Substitutions in a minibinder designed against Lsr2

The target is the Lsr2 protein of Actinomycetes, and the sequence used may represent a single domain. The site combines helical residues, including arginines and small or aliphatic side chains, with a loop carrying both acidic and basic groups. All structures and binding outcomes described here are computed, and none comes from an experiment.

Target sequence: MTSTFHNEIKLGEVNYRLSATTDSDESMVLDLLGSLDSGEVVADGRLRLPVEGGTTIGKLLARVLGAHTRLRSRASRHANANQPWTESLDTELRTTWLTPTDAPSPTLIRSLADDMQRSPTAIRARLARVGCDPDVPGRELSATAAVLLGGKSGATQGKT

Starting 84-residue binder: MSFDEFIEYMKKRVVKEVKELLKKNGLEISEEEIEKAFDKYAKLYEEEIKEYHEESDDEDYENNKDWIVVFKIKILDYFLEKAQ

Backbone model:
Amino acid sequence: MTSTFHNEIKLGEVNYRLSATTDSDESMVLDLLGSLDSGEVVADGRLRLPVEGGTTIGKLLARVLGAHTRLRSRASRHANANQPWTESLDTELRTTWLTPTDAPSPTLIRSLADDMQRSPTAIRARLARVGCDPDVPGRELSATAAVLLGGKSGATQGKT
Amino acid sequence: MSFDEFIEYMKKRVVKEVKELLKKNGLEISEEEIEKAFDKYAKLYEEEIKEYHEESDDEDYENNKDWIVVFKIKILDYFLEKAQ
């Protein structure tokens, strides 16, 4: 007996299709295809597995891919992730944030993260510490809120 | 740690710390009100936190204070602005 199951998902800009075909001889074949909307193929693969133990092999695959993703995240950590913030960097953050712009907050945060080689979350946190509202470009936070967390208030130089 | 456990970990820590900071500034805000504010911002940031959580392990969660800082300052700002 031959049966085919397939599923499709979109992850980022890639459309993934995974097909599993079994026949009466106890084998199954998994076919993976990942393509961009342009039609360019960026992922493909074929696995031949015994039908028995498919659930177990599926869990093994998930564990290996998960481990690889975690290793890659550690290796691709932003170059400046553990470097101290400087007064020059704080001024650049604050000046950029308080300069009029049409860009939405997430776009500006990603640009700053790339420019400074820090994670987007680190950018959000530092914006807050230098008295900028990380959700509203151009907006200053309450000076009291910034001071309570040991941050700088709305002047060019924060208070200790 | 699951996403829900990560959110709950942050919530417990943020609520406690914000309550103390507001009290230092003369504001007695109930834990219940601070929890509501946390839940609002957690929903607002949900996709970003999910992306972060998906790529982190347990040690990263315990050592990464950046989301805690974001929640604390946004919630402090909210209540301090409201009190004016």

In the starting model, the binder's third helix runs along target residues from Thr121 to Leu149, with further contacts from the first two helices and a loop. Each candidate is built from and compared with the best design so far, called the parent sequence. All substitutions are in the binder.

(1) Leu21 to Val with Val70 to Glu underperforms in silico by a wide margin. In the parent, Leu21 of the first helix grazes target Leu148 and Leu149, while Val70 of the third rests against target Arg124 and Ala125. The candidate has no reliable modelled pose. Burying a carboxylate may be costly even beside an arginine, although the shorter side chain at position 21 could also contribute.

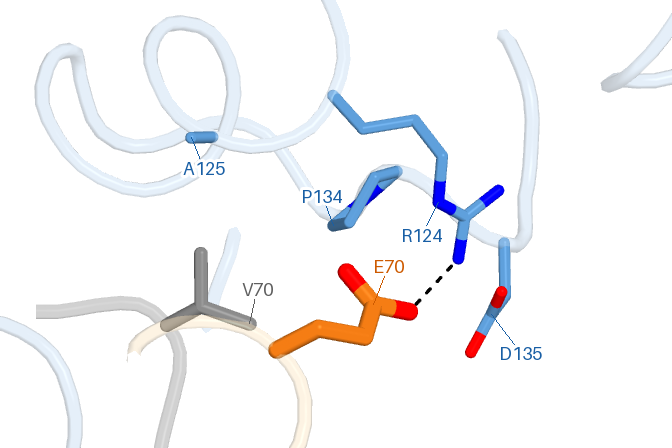
Val70 to Glu near target Arg124 and Ala125, with the old side chain gray, the new one orange and target residues blue. Dashes in these pictures mark polar contacts in a single prediction; the discussion ignores those that don't recur across predictions.

(2) With Ile73 to Lys and Asp77 to Thr, predicted binding is much weaker. Both lie in the third helix. Ile73 covers target Ala128, Leu141 and Leu149, and Asp77 forms a salt bridge with target Arg139 and a hydrogen bond to the Ser142 backbone. The candidate cannot be placed with confidence, plausibly because it puts a charge on a nonpolar patch while removing an ion pair.

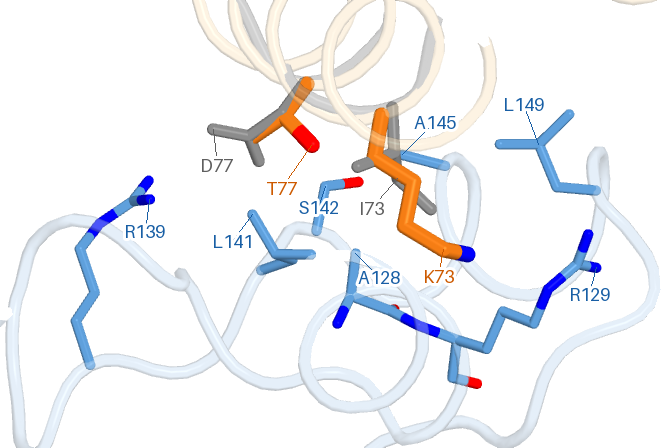
Ile73 to Lys and Asp77 to Thr, laid onto the parent pose, near target Ala128, Arg139, Leu141, Ser142 and Leu149.

(3) Lys74 to Arg together with Leu76 to Val gives weaker predicted binding. In the parent's third helix, Lys74 pairs with target Asp133 and Asp135, and Leu76 leans on target Leu149. Both substitutions preserve chemical class, yet no dependable pose emerges, which suggests that shape matters at one or both positions.

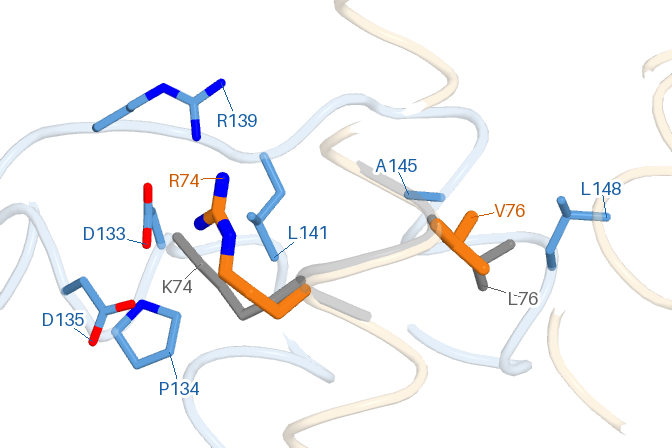
Lys74 to Arg and Leu76 to Val, laid onto the parent pose, near target Asp133, Asp135, Arg139 and Leu148.

(4) The candidate carrying Glu55 to Met and Val70 to Lys underperforms sharply in silico. Its placement is uncertain. Glu55, in the second helix, only brushes target Ser73, so suspicion falls on Lys70, which would bring a positive charge to target Arg124. Both charges have now fared badly at position 70, though neither in isolation.

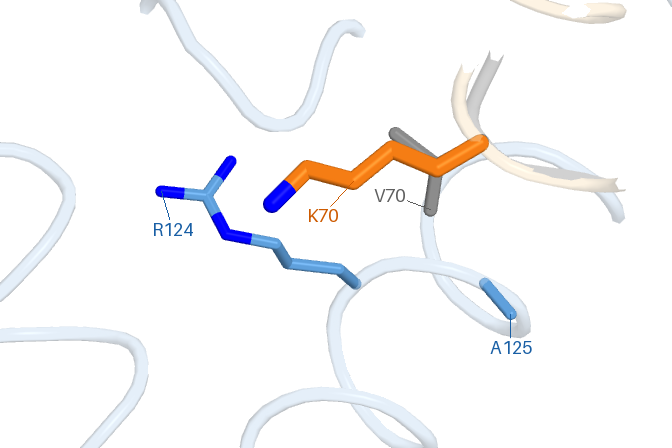
Val70 to Lys, laid onto the parent pose, beside target Arg124 and Ala125.

(5) Val70 to Ile and Ile73 to Gln weaken predicted binding. Again the model settles on no trustworthy pose. Ile70 preserves the branched hydrocarbon facing target Arg124 and Ala125, whereas Gln73 offers a polar amide to target Ala128, Leu141 and Leu149. Glutamine is thus the likelier cause, by inference only.

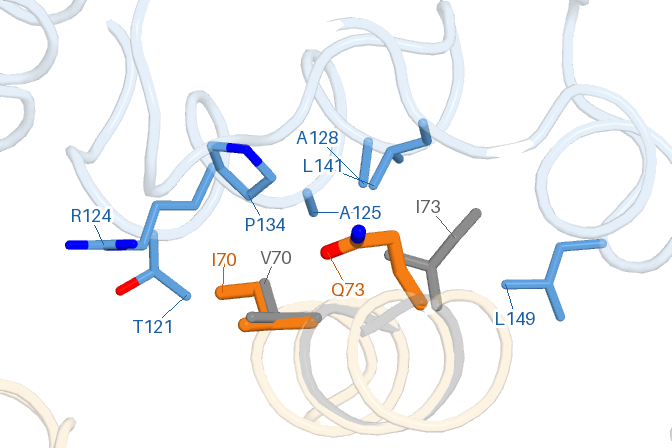
Val70 to Ile and Ile73 to Gln, laid onto the parent pose, near target Arg124, Ala125, Ala128, Leu141 and Leu149.

(6) Glu48 to Asp with Leu76 to Ile leaves predicted binding about the same. Asp48, in the second helix, keeps the salt bridge to target Arg124 despite its shorter reach. Ile76 retains target Leu149 and adds Ala145, with no evident net benefit. Neither is carried forward.

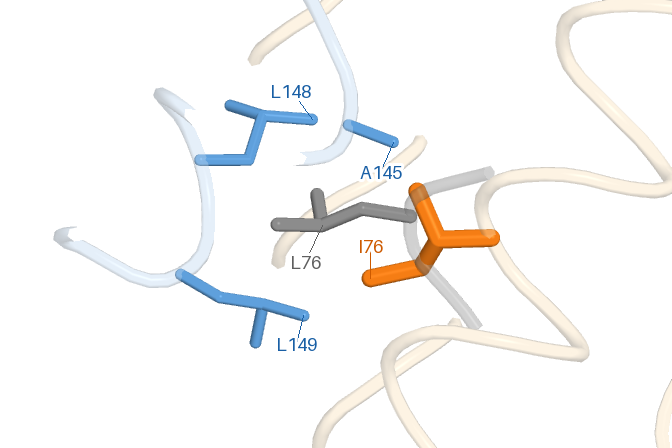
Leu76 to Ile near target Ala145, Leu148 and Leu149.

(7) A candidate with Glu55 to Asp and Glu81 to Ala matches the parent in silico. Position 55 trades a faint contact with target Ser73 for one with Arg70. At the end of the third helix, Ala81 gives up the glutamate's marginal contacts with target Arg139 and Ser142, while binder Leu76 gains target Leu148. Both glutamates appear peripheral in this pose, and the parent is retained.

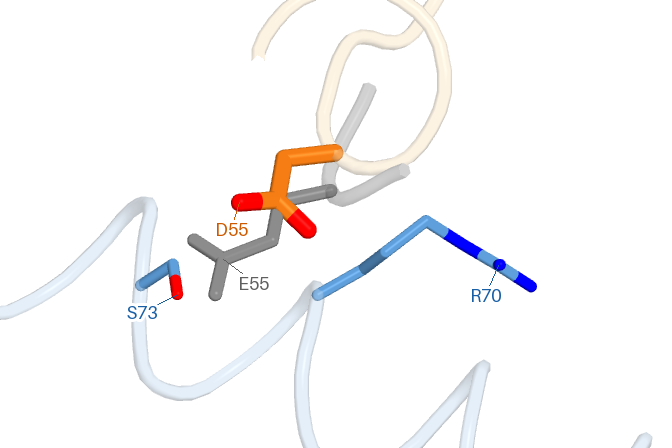
Glu55 to Asp near target Arg70 and Ser73.

(8) For Asp66 to Gly with Leu76 to Phe, predicted binding is far weaker, and no pose is convincing. Asp66, early in the third helix, sits against target Thr121, Ala122 and Ala125. Glycine removes that side chain and tends to loosen helices, while a phenyl ring may be too bulky where Leu76 meets target Leu149. Either could be responsible.

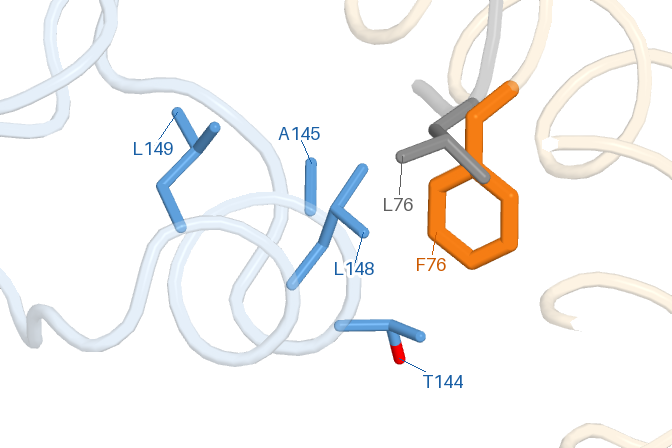
Leu76 to Phe near target Thr144, Ala145, Leu148 and Leu149.

(9) Leu21 to Phe and Glu81 to Met make little difference to predicted binding. Both larger hydrophobic surfaces turn glancing contacts into firmer ones, Phe21 with target Leu148 and Met81 with target Ser142. However, the pose shifts and binder Lys72 loses target Leu149, which may cancel the gains. The parent is unchanged.

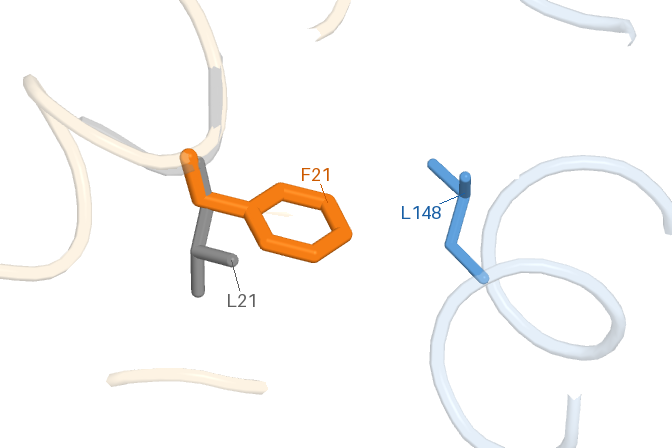
Leu21 to Phe beside target Leu148, with the old binder laid onto the new pose.

(10) Lys74 to Arg alone underperforms in silico and leaves the pose unresolved. This substitution could therefore account for candidate 3 without help from Val76. The lysine bridges target Asp133 and Asp135 close to the like charge of target Arg139, and a broad guanidinium group may fit that arrangement less well than a compact amine.

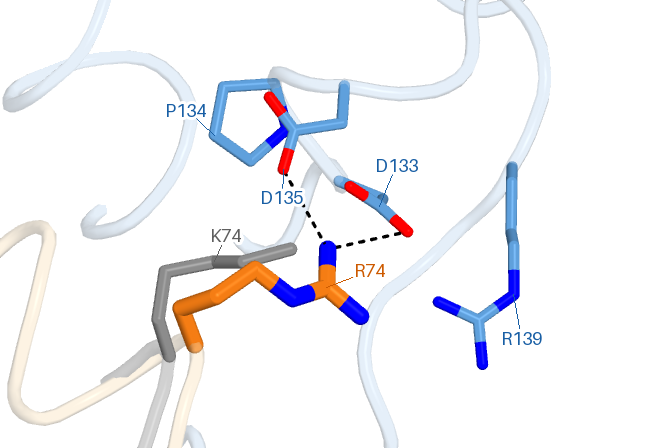
Lys74 to Arg near target Asp133, Pro134, Asp135 and Arg139.

(11) Val69 to Phe outperforms the parent in silico by a wide margin. In the third helix, the valine contacts target Ala125 and Arg129. The ring keeps Arg129 and exchanges Ala125 for Ala128 and Leu149, probably covering this nonpolar surface more fully. Elsewhere, binder Glu55 and Asp57 gain salt bridges to target Arg77 and Arg70, respectively, binder Leu76 gains target Leu148, and binder Asp66 loses target Thr121. This candidate becomes the parent sequence.

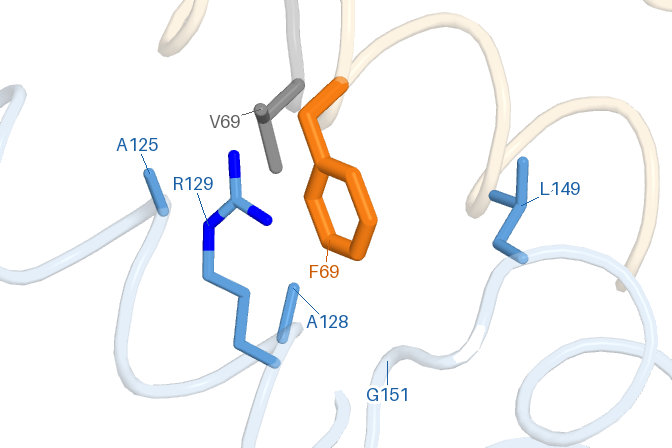
Val69 to Phe near target Ala125, Ala128, Arg129 and Leu149.

(12) Predicted binding is weaker with Glu48 to His and Glu55 to Ser. The salt bridges from these positions to target Arg124 and Arg77, respectively, dwindle to slight contacts, and binder Leu76 loses target Leu148. Removing two ion pairs without compensating packing is a plausible explanation.

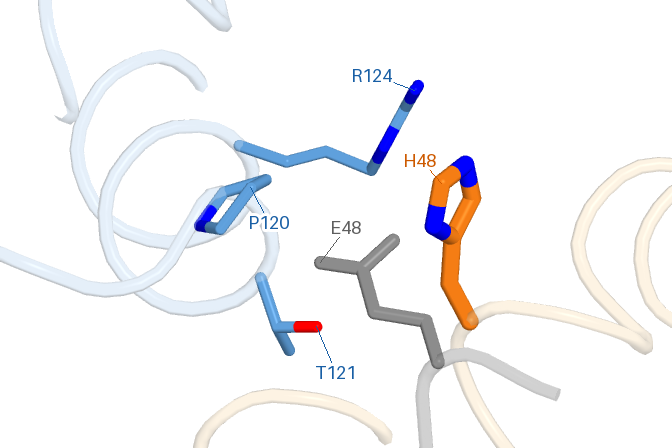
Glu48 to His near target Pro120, Thr121 and Arg124.

(13) Glu48 to Phe combined with Val70 to Ile strengthens predicted binding. Phe48 also forfeits the salt bridge, but unlike histidine it lies against target Arg124 and Pro106, both of which offer hydrocarbon surface to a ring. Ile70 keeps the valine's partners, target Arg124 and Ala125, while binder Tyr45 loses its packing against Arg124. The credit cannot be divided, and both substitutions enter the parent sequence.

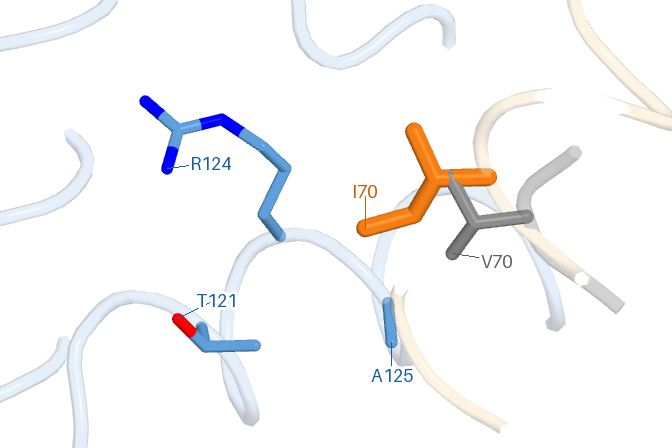
Val70 to Ile near target Thr121, Arg124 and Ala125.

(14) Leu21 to His with Phe69 to Ile underperforms in silico. Position 21 moves from target Leu148 to Leu149. Ile69 holds target Arg129 but loses Ala128 and Leu149, although binder Ile73 picks up Ala128. Reduced coverage from position 69 or the more polar histidine may be responsible.

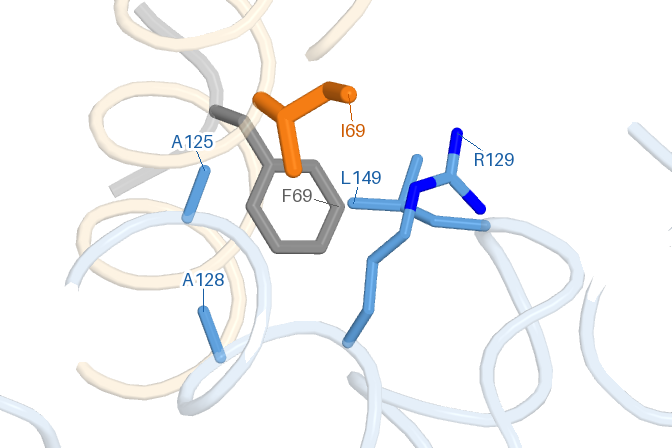
Phe69 to Ile near target Ala125, Ala128, Arg129 and Leu149.

(15) With Phe69 to Val and Ile73 to Ala, predicted binding is stronger. Val69 contacts target Ala125, Arg129 and Leu149, the last of which it does not reach in the starting design. Ala73 keeps target Leu149 but loses Leu141, and binder Trp67 and Leu76 lose packing against target Arg124 and Leu149, respectively. These contacts do not readily explain the gain. Alanine, one helical turn from position 69, may let the helix sit closer, so that valine suffices. Both substitutions are kept.

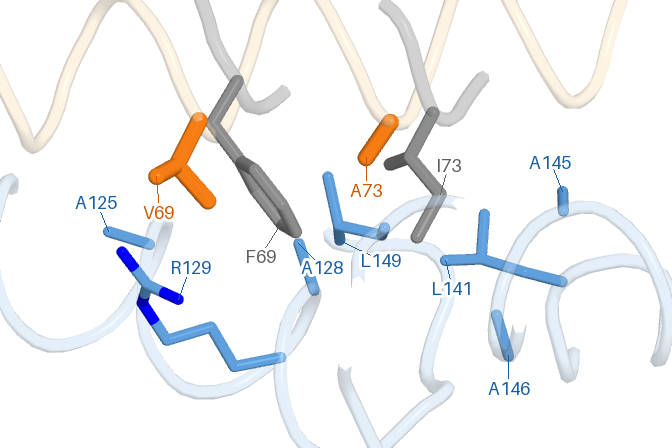
Phe69 to Val and Ile73 to Ala near target Ala125, Ala128, Arg129, Leu141 and Leu149.

Candidate 15 is the best design overall, with a confidently modelled interface and far stronger predicted binding than the start. Its net substitutions are Glu48 to Phe, Val70 to Ile and Ile73 to Ala.

Final sequence: MSFDEFIEYMKKRVVKEVKELLKKNGLEISEEEIEKAFDKYAKLYEEFIKEYHEESDDEDYENNKDWIVIFKAKILDYFLEKAQ

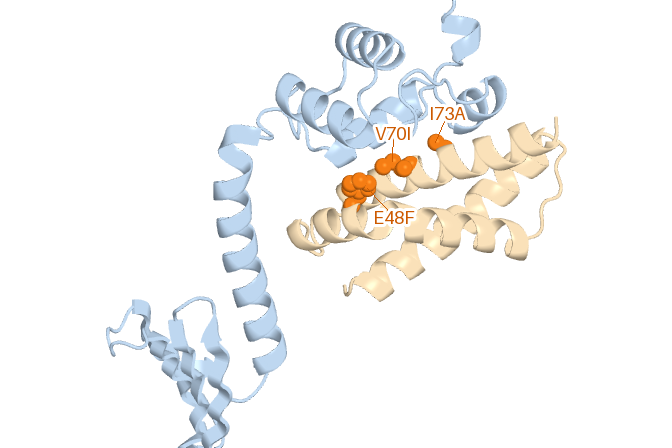
The final complex, with the target pale blue, the binder pale orange and side chains that differ from the start as orange spheres.

Against this target, the predictions favor a helix with nonpolar side chains at binder positions 69, 70, 73 and 76, facing target Arg124, Ala125, Arg129, Leu148 and Leu149. Size appears to depend on neighbors: Phe69 does well beside Ile73, and Val69 beside Ala73. The favored design keeps binder Lys74 between target Asp133 and Asp135, and binder Asp77 against target Arg139 and the Ser142 backbone. Binder position 48 accepts an acid that pairs with target Arg124 or, alongside Ile70, a phenylalanine that also covers target Pro106.

The clearest substitution to avoid is arginine at binder position 74. On evidence from paired substitutions only, the predictions also disfavor charge at 70, polar or charged residues at 73, loss of Asp77, and Gly66 together with Phe76.